# Mutating a nanobody against a putative glucan synthesis protein

The target was a putative glucan synthesis protein from Acetivibrio clariflavus, or possibly one domain of it: MEDRLSKISQLEKKYEFVLPLDYKEFISNHNGEDLERDTFYFRNSWGEEEDSVVHYFFLIDSENDYDDFESEYEFWVVDERLPKDVIPIARDPFGNLICISVSEDSYGKVLFWDHEKDDDECFSIIADSFTEFYNMLE

The starting binder was this nanobody: QVQLQESGGGLVEAGGSLRLSCLGSGLISDLKAVGWFRQAPGKEREFVASIIIKTGSTNYADSVKGRFTISRDNAKNTVYLQMSSLKPEDTAVYYCAGLNSGHELVWGQGTQVTVSS

This is the structural model for those sequences.
Amino acid sequence: MEDRLSKISQLEKKYEFVLPLDYKEFISNHNGEDLERDTFYFRNSWGEEEDSVVHYFFLIDSENDYDDFESEYEFWVVDERLPKDVIPIARDPFGNLICISVSEDSYGKVLFWDHEKDDDECFSIIADSFTEFYNMLE
Amino acid sequence: QVQLQESGGGLVEAGGSLRLSCLGSGLISDLKAVGWFRQAPGKEREFVASIIIKTGSTNYADSVKGRFTISRDNAKNTVYLQMSSLKPEDTAVYYCAGLNSGHELVWGQGTQVTVSS
């Protein structure tokens, strides 16, 4: 495991955010295993029911750039494609992201980022915590 | 492993219709999701439409809503993209992609759609 919790702490210091404990526990033990349950449902920002499928979670200190947490964070957040307090944690197969909020107002909420929408329609709340999100997967 | 092959592309006049097919070498019903994507020259590949196999739920890019319909026919082991009211802006190579049970995204080879004015 080479102490993935230590690597997560380094990222938190480097980029000045604090990830929720339940997500950190999950991701520190996740090795890219296939999900048995991967489908989730939510009400999108314009009031319609929507669903998607988790393609994969971004891994801590991955050997590949395409699924590496820090590489995705740099692309999406450091390069200002997403707000600084919205942390990408997974993607669906259709160009969208699953994210965790580290904003004080919505800390720990799991968000869906819709790459096709702009402004106030591009984010929808999936769940109030990572644990809730993971447990709703079907 | 399921492999995907697109067909049905071609040249069509603006306002016309075309149906693309995505045929699987294995059962498409074993996939978690199937999507259509397109790539115009000099542009990034963009999402067009998707269907979640378990739920049957569909989604569409805003640029194609009301004009394109994704569907599946399990008996023919095929996912379709029915395209109507075609515009020159729809000109692209269209790809189908499937999310398999191992969460790998499998791509077809692509089919060219050209919409003439």

The site of interest on the target combined strands, including the stretch from Glu50 to Phe57, with neighbouring loops. It offered acidic side chains such as Asp34, Asp38 and Asp51, nonpolar surface at Val53, Pro93 and Phe94, and the rings of His55 and Tyr66. Residues are numbered sequentially along each chain, without an antibody numbering scheme.

All structures and outcomes here were computed, and none was checked by experiment. Each mutant was built on and compared with the best design so far, called the reference. The first reference was the starting nanobody, which could not be placed reliably on the target.

Mutant 1. Leu99Tyr, in the binder's CDR3 loop, was predicted to bind more weakly. It exchanged an aliphatic side chain for a larger, hydroxyl-bearing ring, but neither version had a dependable binding position from which to read a cause.

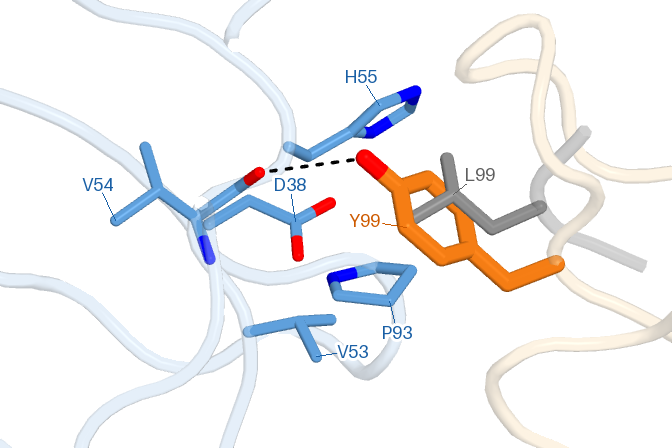
Leu99Tyr near target Val53, His55 and Pro93, with the old side chain gray, the new one orange and target residues blue. Each close-up shows one of several predicted models, with close polar atoms joined by dashes; the description keeps to bonds found in a majority of the models.

Mutant 2. Ser50Val, in CDR2, scored below the reference. A small polar side chain became branched and hydrophobic, and the nanobody's placement stayed uncertain.

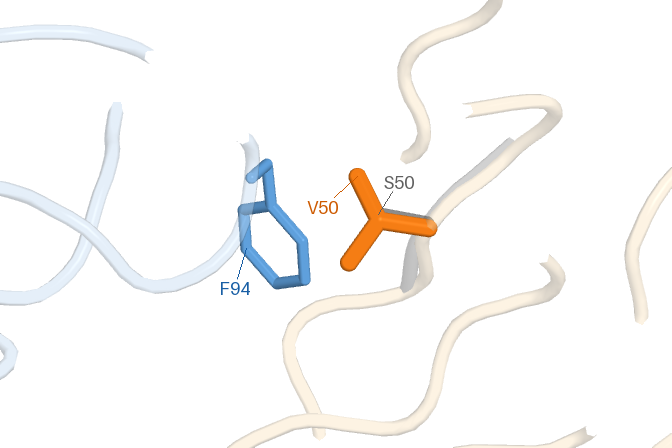
Ser50Val with target Phe94.

Mutant 3. Ile52Leu, also in CDR2, reduced predicted binding. The two side chains differ only in branching, and without a settled pose the loss could not be traced to a contact.

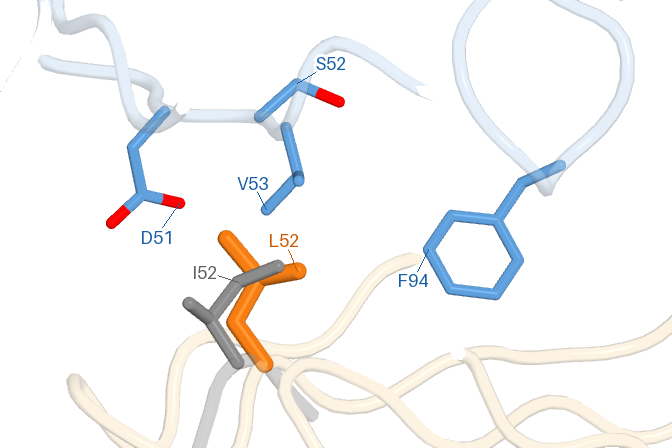
Ile52Leu with target Asp51, Ser52, Val53 and Phe94.

Mutant 4. His103Gln, in CDR3, was predicted to be deleterious. A flexible amide replaced the imidazole ring, and the interface remained undefined.

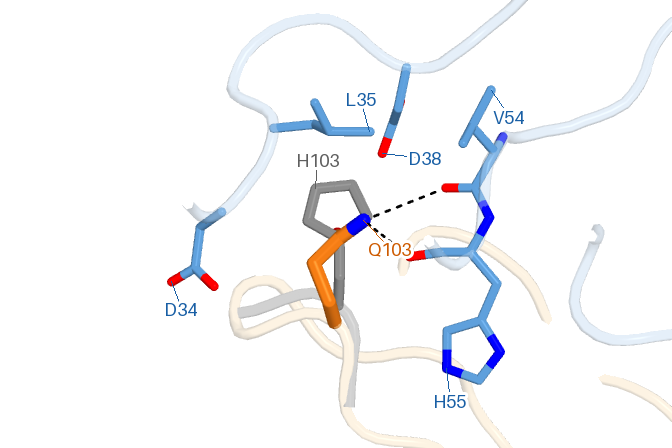
His103Gln with target Asp34, Leu35, Asp38 and His55.

Mutant 5. With Glu104Asn, predicted binding was weaker. This shortened a CDR3 side chain and removed its negative charge, but again there were no trustworthy contacts to compare.

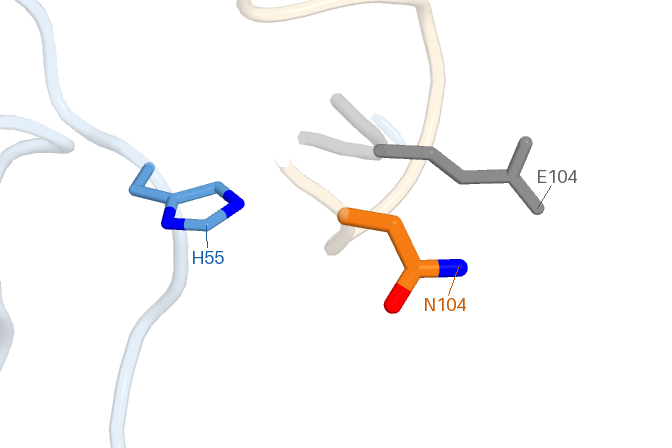
Glu104Asn with target His55.

Mutant 6. Gly35Ser + Ser50Ile + Ile52Thr scored below the reference. Changing CDR1 and CDR2 together did not settle the pose, and no single mutation could be blamed.

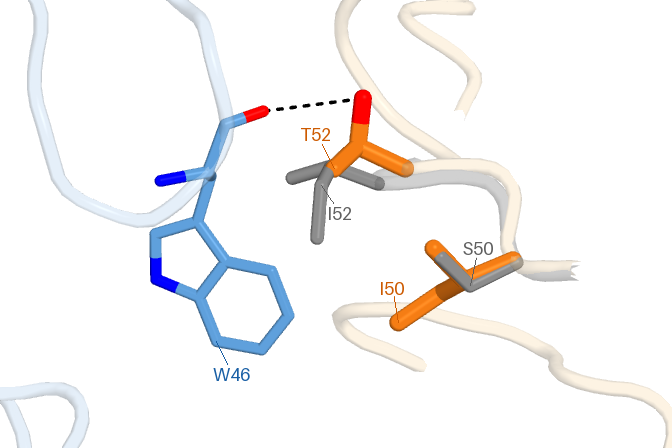
Ser50Ile and Ile52Thr with target Trp46, the old binder superimposed on the new pose.

Mutant 7. Ile52Asn + His103Tyr was predicted to bind more weakly. CDR2 gained a polar amide and CDR3 a larger ring, with the placement still unresolved. The starting nanobody remained the reference.

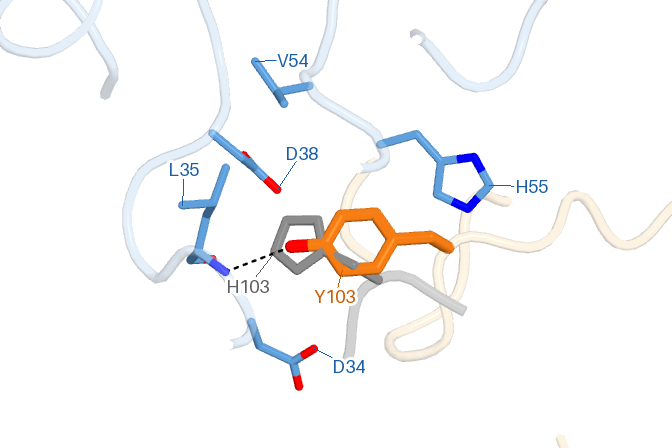
His103Tyr with target Asp34, Leu35, Asp38 and His55.

Mutant 8. Asn59His, in CDR2, was predicted to bind far more tightly and became the reference. The nanobody now had a well-defined pose, in which His59 rested against target Glu50 and hydrogen-bonded to both the backbone and the side chain of target Asp51. Histidine combines a flat packing surface with nitrogens that can donate hydrogen bonds, which plausibly suited this acidic strand better than the smaller asparagine did.

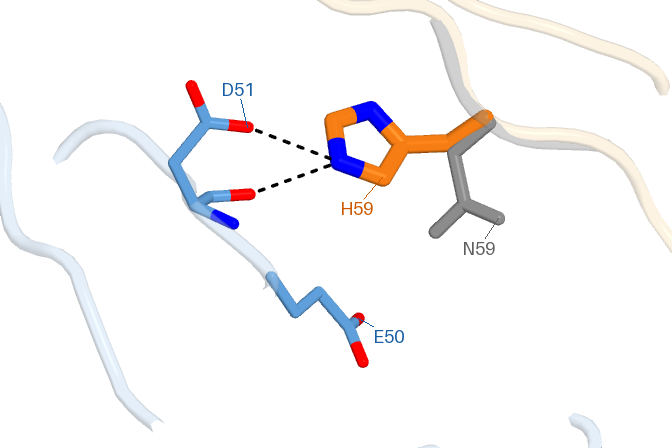
Asn59His with target Glu50 and Asp51.

Mutant 9. Leu99Ser improved predicted binding and was kept. Leucine had lain against target His55, whereas serine touched both His55 and Pro93. Elsewhere, binder Lys32 gained a salt bridge to target Asp34, binder Ser101 met that same aspartate, and binder Ala33 reached target Pro93. In exchange, binder His103 lost its packing with target Leu35 and its hydrogen bonds to Asp38 and His55. The benefit may therefore have come from a resettling of CDR1 and CDR3 more than from the serine's own contacts.

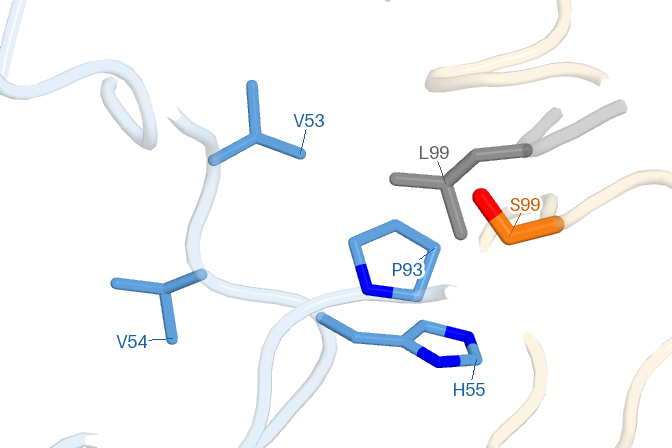
Leu99Ser with target Val53, Val54, His55 and Pro93.

Mutant 10. Lys54His, in CDR2, scored far below the reference. Lysine had hydrogen-bonded to the backbone of Glu138, the last residue of the target chain, while histidine bonded to target Thr39 instead. Binder Ile52 picked up contacts with target Asp51 and Ser52, but binder Thr55 stopped packing against Asp51. Lysine's reach and positive charge probably suited this acidic neighbourhood in a way that a shorter, mostly neutral ring could not.

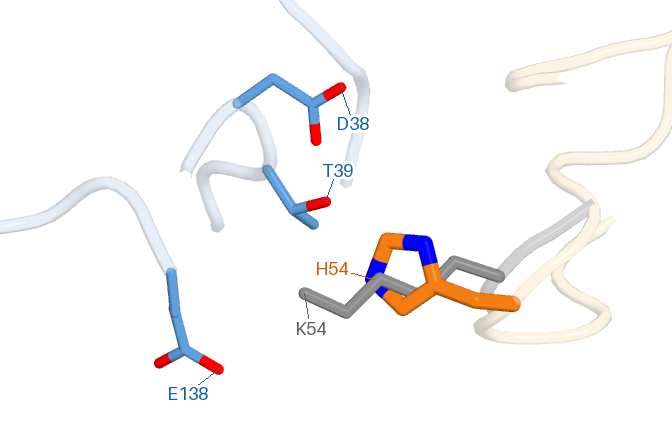
Lys54His with target Asp38, Thr39 and Glu138.

Mutant 11. Ser50Gly + Ile52Leu gave stronger predicted binding, and both mutations were carried forward. Isoleucine had contacted target Val53 alone, but leucine extended across Asp51, Ser52, Val53 and Phe94. Packing around target Phe94 was redistributed: Gly50 only grazed the ring that serine had lain against, binder Phe37 lost contact with it, and binder His59 gained contact.

Ile52Leu alone had been unfavourable in mutant 3, so its value appeared to depend on context. Glycine may have made room for the new arrangement, although the reference had also acquired His59 and Ser99 by then.

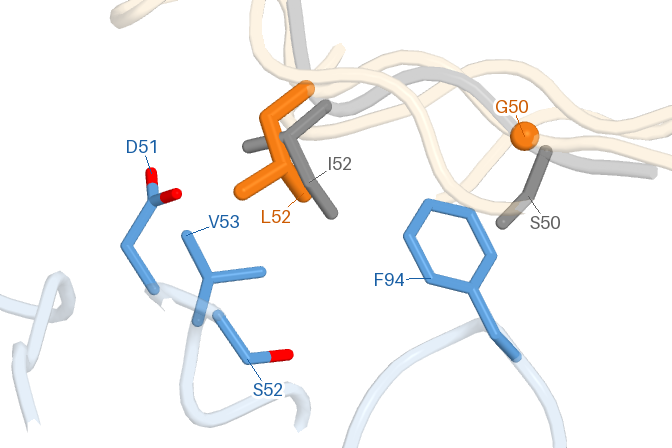
Ser50Gly + Ile52Leu with target Asp51, Ser52, Val53 and Phe94.

Mutant 12. Ala33Pro, in CDR1, was predicted to be strongly deleterious. Alanine had nestled against target Pro93 and Phe94, and with proline the nanobody could no longer be placed reliably. Proline restricts the backbone and removes its amide hydrogen, so it may have distorted the loop at a close-fitting spot.

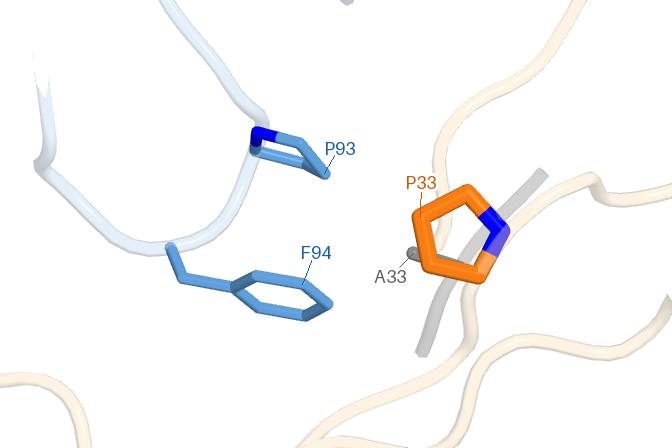
Ala33Pro with target Pro93 and Phe94.

Mutant 13. Ser99Phe + Asn100Asp + Gly102His scored above the reference and replaced it. All three CDR3 positions lay by target His55. Phe99 kept the packing with His55 and Pro93 but gave up a hydrogen bond that serine had by then formed to His55. Asn100 had only brushed that histidine, whereas Asp100 hydrogen-bonded to it through the backbone, and His102 preserved glycine's backbone bond. Binder His103 lost its contacts with target Gly32.

The new backbone bond or the broader aromatic surface might have outweighed these losses, but the mutations were not tested separately. Given the earlier tyrosine and serine results, position 99 followed no simple size rule.

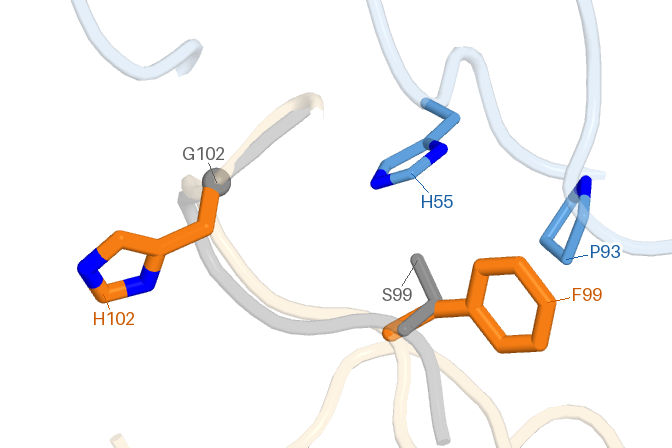
Ser99Phe and Gly102His with target His55 and Pro93.

Mutant 14. Thr55Ser, in CDR2, left predicted binding essentially unchanged and was not adopted. Both residues hydrogen-bonded to target Asp51, suggesting that their shared hydroxyl mattered more than threonine's methyl group. Binder Lys54 gained a hydrogen bond to the backbone of target Glu36, with no evident benefit.

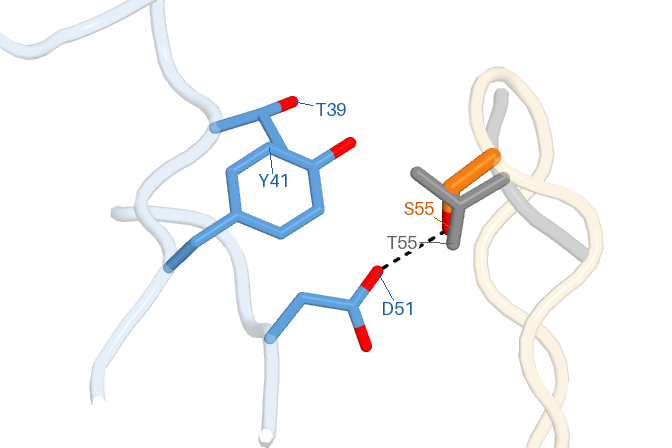
Thr55Ser with target Thr39, Tyr41 and Asp51.

Mutant 15. Ala33Leu + Gly35Arg + Glu104Gln greatly reduced predicted binding. In the reference, Ala33 had sat against target Pro93 and Phe94, Gly35 had skimmed Phe94, and Glu104 had leaned on target Tyr66. The mutant had no dependable pose. Crowding by the two larger CDR1 side chains was a plausible cause, though the lost charge at position 104 could also have contributed.

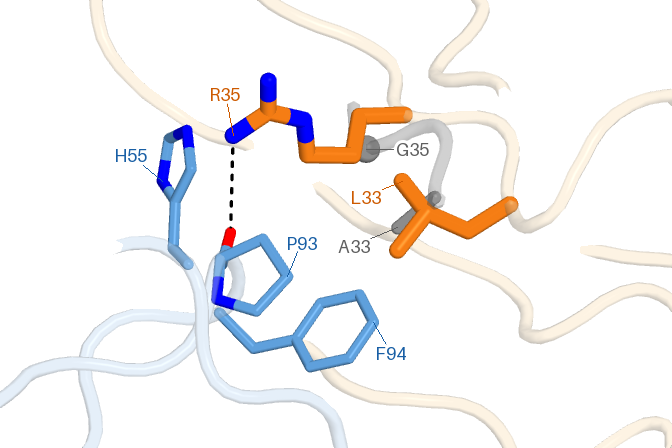
Ala33Leu and Gly35Arg with target His55, Pro93 and Phe94.

The best design was mutant 13, which carried Ser50Gly + Ile52Leu + Asn59His + Leu99Phe + Asn100Asp + Gly102His relative to the start. It had a confidently modelled interface and was predicted to bind far more tightly than the starting nanobody.

Its sequence was: QVQLQESGGGLVEAGGSLRLSCLGSGLISDLKAVGWFRQAPGKEREFVAGILIKTGSTHYADSVKGRFTISRDNAKNTVYLQMSSLKPEDTAVYYCAGFDSHHELVWGQGTQVTVSS

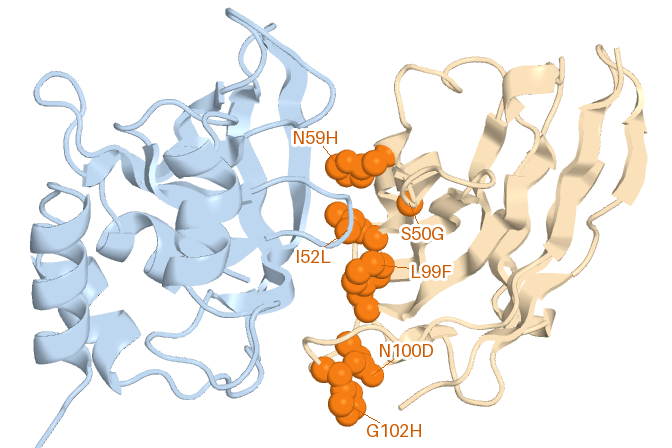
The final complex, with the target pale blue, the binder pale orange and side chains that differ from the start as orange spheres.

So what did this target want from a binder? Above all, the predictions favoured hydrogen-bonding partners for target Asp51. Binder His59 was the one single mutation to bring a large gain, and it shared that aspartate with Ser57 and Thr55, where serine served about as well. Nearby, the predictions preferred a long, positive lysine at binder position 54, and Leu52 paired with Gly50 to cover target Val53 and Phe94. A small Ala33 and the aromatic framework residue Phe47 also bordered Phe94.

Across the rest of the site, the favoured design used a positive Lys32 to form salt bridges with target Asp34 and Asp38. Its CDR3 met target His55 with the Phe99 ring and backbone hydrogen bonds from positions 100 and 102, while binder His103 lay among target Tyr56, Leu59, Tyr66 and Asp67. The clearest changes to avoid, according to the predictions, were proline at binder position 33, histidine at 54, and the combination that added bulk at 33 and 35 while neutralising 104.